# Minibinder design against phosphoglycerate mutase

The target is phosphoglycerate mutase from Panagrolaimidae.

Target sequence: MSGRLIYLIRHGERIDNVSHNWQKKSEYKSFKYDNSPLSDRGKVQGKELAKWFADKEVSHIFVSPFDRTLETASYMIGDREIPMKLEASFIEVLYLCEDPPGVRPKEDLIKKFPLIDTNYKSLIDPWNPKFKNEDLGDDGCFDRCRTAIKRVLNENEGNIAIVSHAATIRGILKALVGRATYVGQATVSVISEEDNTYIPVTISSADHLSDKSNLRPY

Starting binder: ERERREQKESVAAELREKIEAILAQEPSASVEGQLRILLRMAAHPWVDSELFRDVIEEAADRLASYM

Predicted starting complex, target first:
Amino acid sequence: MSGRLIYLIRHGERIDNVSHNWQKKSEYKSFKYDNSPLSDRGKVQGKELAKWFADKEVSHIFVSPFDRTLETASYMIGDREIPMKLEASFIEVLYLCEDPPGVRPKEDLIKKFPLIDTNYKSLIDPWNPKFKNEDLGDDGCFDRCRTAIKRVLNENEGNIAIVSHAATIRGILKALVGRATYVGQATVSVISEEDNTYIPVTISSADHLSDKSNLRPY
Amino acid sequence: ERERREQKESVAAELREKIEAILAQEPSASVEGQLRILLRMAAHPWVDSELFRDVIEEAADRLASYM
Repeated sequence: MSGRLIYLIRHGERIDNVSHNWQKKSEYKSFKYDNSPLSDRGKVQGKELAKWFADKEVSHIFVSPFDRTLETASYMIGDREIPMKLEASFIEVLYLCEDPPGVRPKEDLIKKFPLIDTNYKSLIDPWNPKFKNEDLGDDGCFDRCRTAIKRVLNENEGNIAIVSHAATIRGILKALVGRATYVGQATVSVISEEDNTYIPVTISSADHLSDKSNLRPY
Repeated sequence: ERERREQKESVAAELREKIEAILAQEPSASVEGQLRILLRMAAHPWVDSELFRDVIEEAADRLASYM
């Protein structure tokens, strides 16, 4: 029996969760409204994810193209040198994004996040993603999540980690275990694959976090 | 329970501040887009929109006034 593990990680706290004028800072002047990076607390959560992640065997890490998810993944990986596969199929649900989503230019992302795997090709274009039904709310992303997770699981071997958003993780959980559950920021969900059956080991665990308050499970 | 209510109050305060800050800006396509995103967030079933209904209605009126 395969015991393949699928780790679903929601990005940490966003700077716009604590500061409504974050775009006025010089380092974020060119950032789009929907591409808020991590807050200071979000960075701490990322470092606490690193402690949890240090002993996890993971062969593939897929990351949404937004800065907050890339930052979370980078902190989680820490000193390990596991490539990040930038995958737009796991981007935020589009009705909550600018049109097109505020993903930064590829060169800027590679400069900030050198662990991005430049040989990996996203299933969907990160800079002009198009998905049907994304105007229907959080459920709108269910179809692309199901398609994407099935492709990722079929095309890759070994344990995988996906760093993404609440609506997208909710869609992956629905596809794998039939439950559309909202998870908290910086929490970890673990799904075990056993003979093409997917069993939730834990959903939205905050055991690694020193501060469990207000993780916004929506 | 108390923890859930405190979280809902914190989320409502966060969204109120964001909406108020955007409403204080001059009209633009960027302001319009940001208000639409914020109203979609405010409509989420987990959000207690009654805690900041006044700014939600002001934002909706502002969007309705764009030509």

All structures and changes in binding described here are computed predictions, not measurements.

## Contacts along the binder's first two helices

What happens when Gln34Leu is made in the binder's second helix?

Result: The candidate is expected to be a weaker binder, so the starting design remains the incumbent, the best so far. Gln34 rests against target Tyr33, whereas with leucine the binder cannot be placed reliably. The polar amide may suit this site better than a branched hydrocarbon.

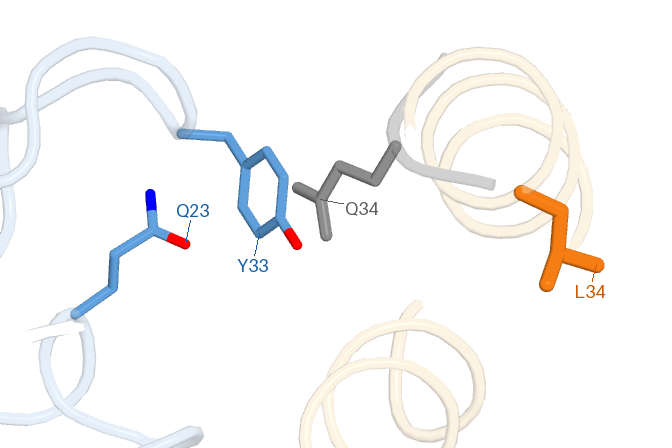
Gln34Leu laid onto the earlier pose, with the old side chain gray, the new one orange, and target Gln23 and Tyr33 blue. These views use one predicted model apiece and draw its polar contacts as dashes; the text goes by what most predictions agree on, which may be fewer bonds.

How does the binder fare with Gln7Ala in the first helix and Met41Leu in the second?

Result: The pair brings a predicted gain, and both mutations are kept. Ala7 preserves glutamine's contact with target Asn214, while Leu41 settles against target Leu96, which methionine only grazes. This comparison alone cannot say which mutation matters.

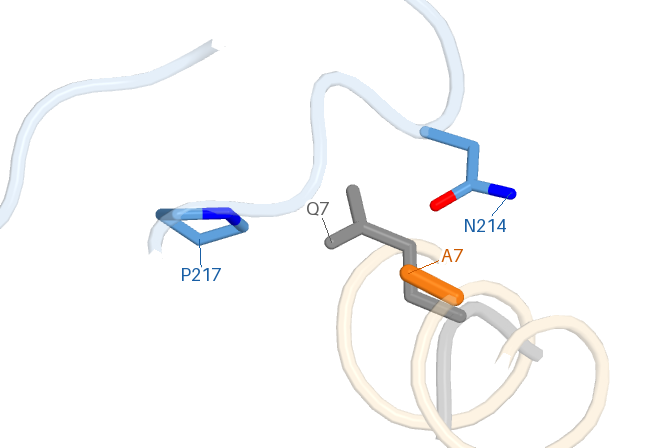
Gln7Ala, with target Asn214 and Pro217.

What does Lys18Tyr do in the first helix?

Result: The predicted loss is large, and the incumbent stands. Lys18 lies against target Asp16, forming a salt bridge and a hydrogen bond to its backbone, although it also sits near the like charge of target Arg14. The tyrosine candidate has no dependable pose, so its contacts cannot be compared.

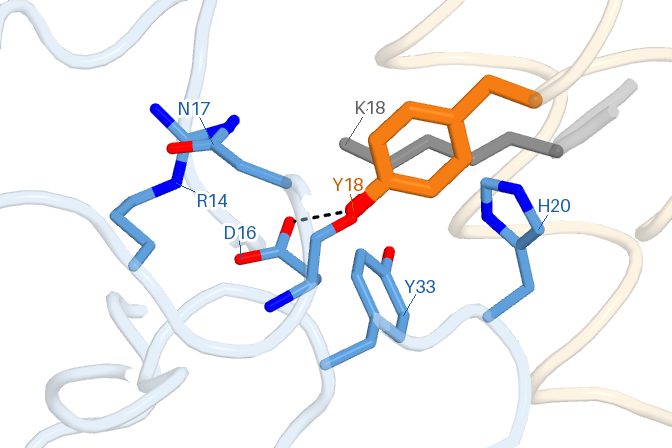
Lys18Tyr, with target Arg14, Asp16 and His20.

What follows from combining Ala7Gln with Phe52Ile, in a binder loop?

Result: The modelled interface deteriorates sharply, and neither mutation is kept. Ala7 contacts target Asn214, but Gln7 only brushes target Pro217. Binder Ser10 loses its hydrogen bond to Asn214, and binder Glu14 its packing against target Asn17. Neither residue at position 52 steadily touches the target, so any effect there is probably indirect.

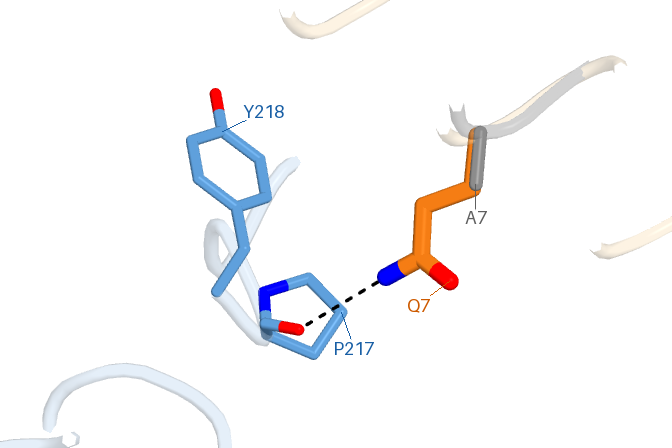
Ala7Gln near target Pro217 and Tyr218, with the old binder laid onto the new pose.

## The second helix and the following loop

How do Ile37Asn in the second helix and Trp46Lys in the loop affect the binder?

Result: Together they are computed to be highly unfavorable, and both are dropped. In the incumbent, Ile37 nestles against target Leu96 and Cys97, and Trp46 against target Pro217 and Tyr218. No trustworthy pose emerges for the candidate. Polar side chains plausibly suit these largely hydrophobic patches poorly, though the two effects cannot be separated.

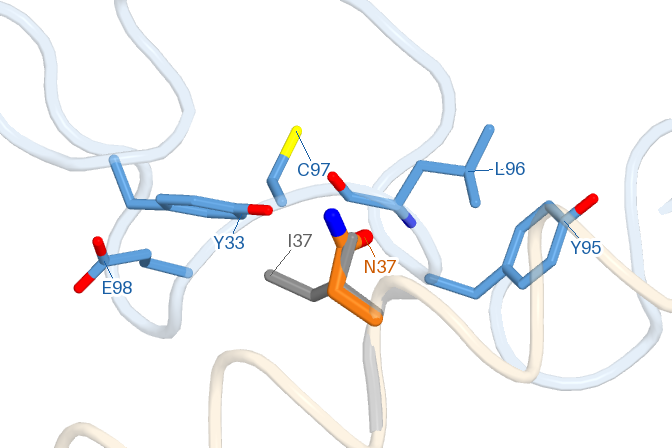
Ile37Asn laid onto the earlier pose, with target Tyr33, Leu96 and Cys97.

What is the effect of Leu41Ala in the second helix?

Result: Predicted binding is about unchanged, and the incumbent keeps Leu41. Alanine scarcely reaches target Leu96, and binder Trp46 loses contact with target Pro217. Leucine's packing against Leu96 therefore seems to contribute little in this design.

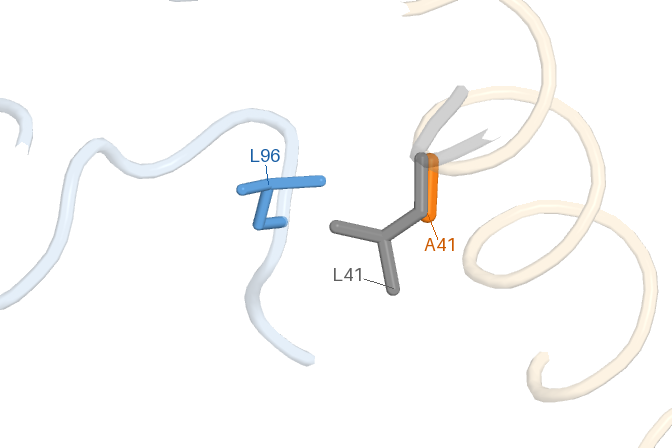
Leu41Ala, with target Leu96.

How does the interface respond to His44Asn in the loop?

Result: The mutation is predicted to weaken binding, so His44 stays. Histidine hydrogen-bonds to target Asp138 and Tyr182 and lies against target Tyr182 and Tyr218; asparagine offers only a hydrogen bond to target Tyr95. Binder Ser10, Lys18 and Trp46 also lose contacts. The ring probably matters because it combines hydrogen bonding with a flat packing surface.

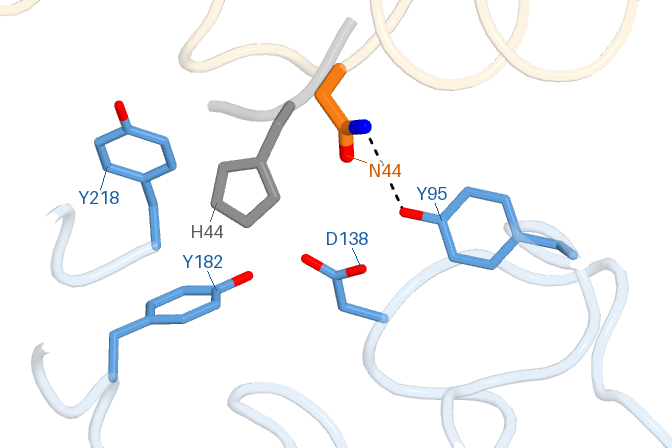
His44Asn, with target Tyr95, Asp138, Tyr182 and Tyr218.

## The amino-terminal end of the first helix

What comes of the charge reversal Arg4Glu?

Result: This candidate is expected to be a stronger binder and becomes the incumbent. The contacts do not explain why: neither side chain steadily touches the target, and binder His44 loses its hydrogen bond to target Asp138. Longer-range electrostatics or helix stability could be involved, since glutamate generally suits a helix's amino-terminal end.

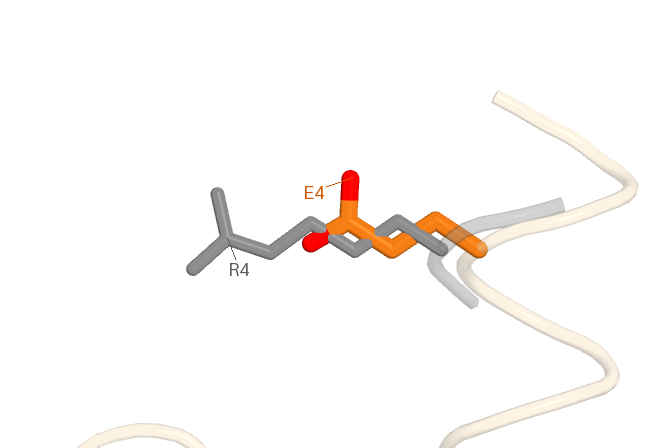
Arg4Glu, with no target residue close enough to draw.

What does Ala7Gln do on its own?

Result: It gives a predicted loss, and Ala7 is retained. Glutamine keeps the contact with target Asn214 and adds a hydrogen bond to the backbone of target Arg216, while binder Ile37 and His44 gain contacts too. These additions do not account for the outcome, which suggests that alanine contributes to the earlier gain from Gln7Ala with Met41Leu.

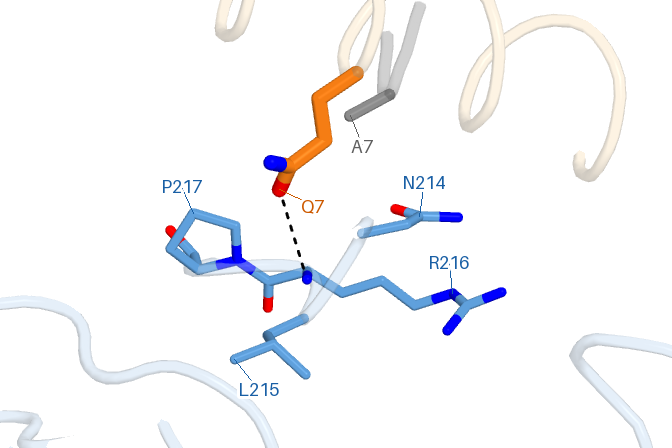
Ala7Gln, with target Asn214, Leu215, Arg216 and Pro217.

## Around target Tyr33 and Asp16

How does Ile37His fare in the second helix?

Result: It is predicted to weaken binding greatly, and the incumbent holds. Ile37 sits against target Leu96 and Cys97, whereas the histidine candidate's placement is uncertain. As with asparagine, a more polar side chain may be a poor match for this patch.

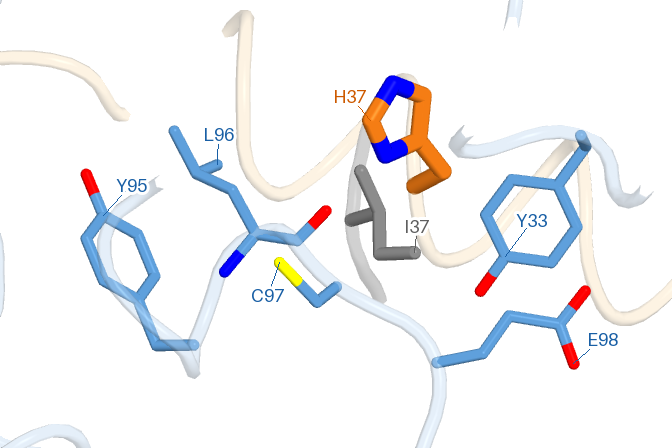
Ile37His, with target Tyr33, Leu96 and Cys97.

What happens when Lys18Tyr is made in the present incumbent?

Result: The modelled interface improves greatly, making this candidate the incumbent. Tyrosine gives up the salt bridge but hydrogen-bonds to target Asp16, rests against both Asp16 and target His20, and removes a positive charge near target Arg14. Binder Ile37 gains contact with target Tyr33, and binder Leu41 with target Tyr218.

The earlier Lys18Tyr candidate, a large predicted loss, differs only in having Arg4 instead of Glu4. A mutation's computed effect can thus depend on a residue outside the interface, for reasons these contacts do not reveal.

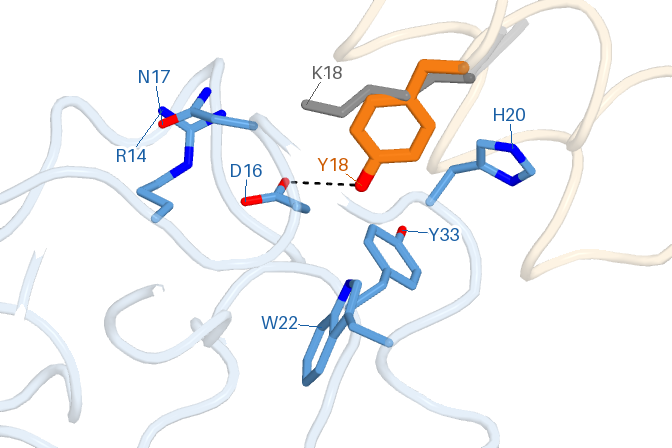
Lys18Tyr, with target Arg14, Asp16, His20 and Trp22.

What does Gly33Lys do in the binder's second helix?

Result: It is computed to be strongly unfavorable and is not kept. Binder Gly33 just skims target Tyr33, and with lysine no reliable complex is found. There may be too little room for a long, charged side chain.

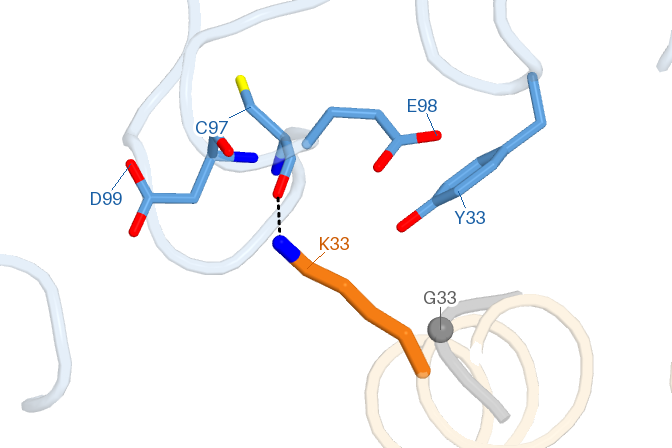
Binder Gly33Lys, with target Tyr33, Cys97, Glu98 and Asp99.

What is the effect of Tyr18Phe in the first helix?

Result: A large predicted loss follows, so Tyr18 stays. Phenylalanine keeps the ring but lacks the hydroxyl, and the candidate's pose is unresolved. This suggests that tyrosine's hydrogen bond to target Asp16 matters beyond its packing against Asp16 and target His20.

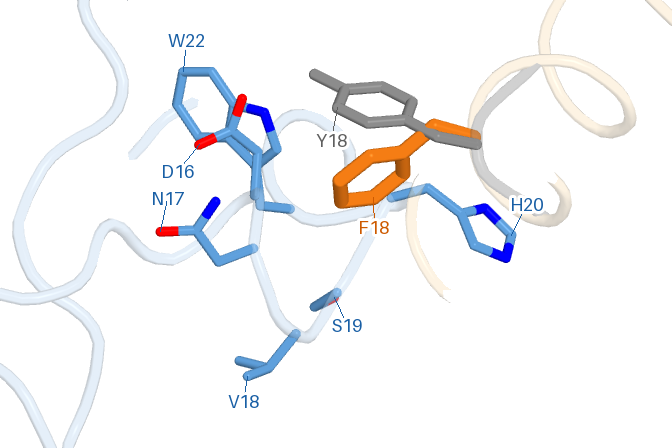
Tyr18Phe laid onto the earlier pose, with target Asp16, Asn17 and His20.

How does the binder respond to Gln34Phe in the second helix?

Result: The candidate is expected to be a much weaker binder and is set aside. Gln34 contacts target Tyr33, and although phenylalanine could in principle stack there, no convincing pose appears. Together with Gln34Leu, this points to a preference for glutamine over hydrophobic replacements.

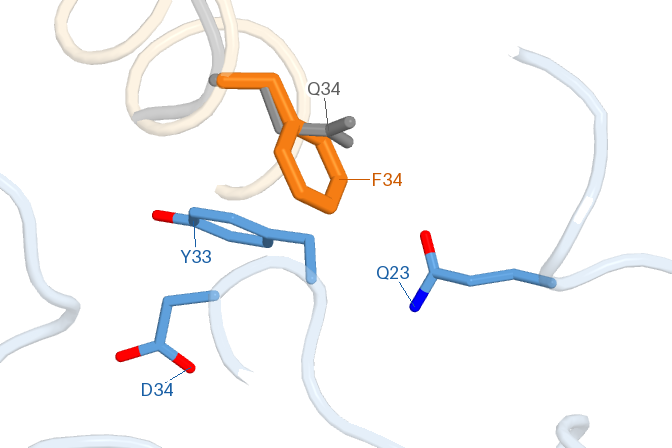
Gln34Phe laid onto the earlier pose, with target Gln23, Tyr33 and Asp34.

What happens with Tyr18Lys and Gly33Pro together?

Result: The modelled interface deteriorates greatly, and the incumbent remains. Lys18 restores the salt bridge to target Asp16, but loses contact with target His20 and puts a positive charge back near target Arg14. Binder Ile37 parts from target Tyr33, and binder Leu41 from target Tyr218. Pro33 makes no steady target contact and might distort its helix, but its share of the loss is unknown.

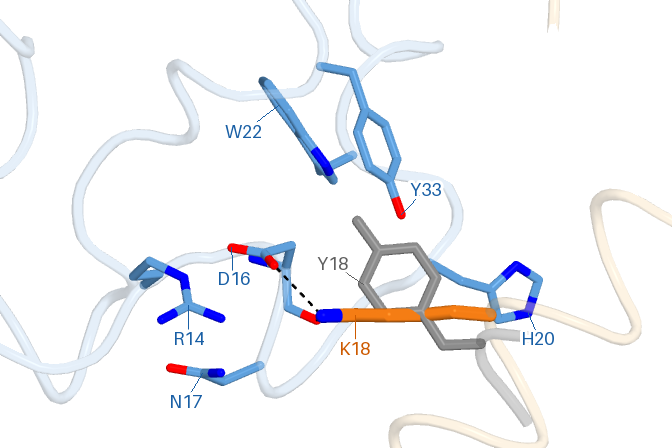
Tyr18Lys, with target Arg14, Asp16 and His20.

## The whole interface

The best design carries Arg4Glu, Gln7Ala, Lys18Tyr and Met41Leu. Its interface is confidently modelled, and it is predicted to bind far more strongly than the start.

Final binder: EREEREAKESVAAELREYIEAILAQEPSASVEGQLRILLRLAAHPWVDSELFRDVIEEAADRLASYM

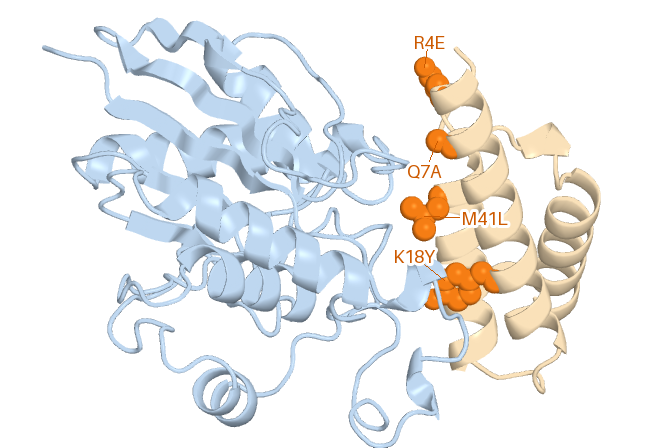
The final complex, with the target pale blue, the binder pale orange, and side chains that differ from the start as orange spheres.

On the binder's first helix, the predictions favor a small alanine at position 7 beside target Asn214, and tyrosine at 18, offering a hydroxyl to target Asp16 and a ring to target His20. That tyrosine is favored with Glu4 but not with Arg4. Binder Glu14, never varied, adds a hydrogen bond to target Asn17 and a salt bridge to target Arg216.

On the second helix, they favor glycine at 33, polar glutamine at 34, and hydrophobic isoleucine at 37 against target Tyr33, Leu96 and Cys97. Binder Arg40, also unvaried, hydrogen-bonds to the backbone of target Tyr95, while position 41 tolerates leucine or alanine where compared. In the loop, the predictions favor histidine at 44 against target Tyr182 and probably tryptophan at 46 against target Pro217 and Tyr218, though Trp46 is never changed alone.

The binder substitutions they disfavor are glutamine at 7, phenylalanine at 18, lysine and possibly proline at 33, hydrophobic residues at 34, polar residues at 37, and asparagine at 44.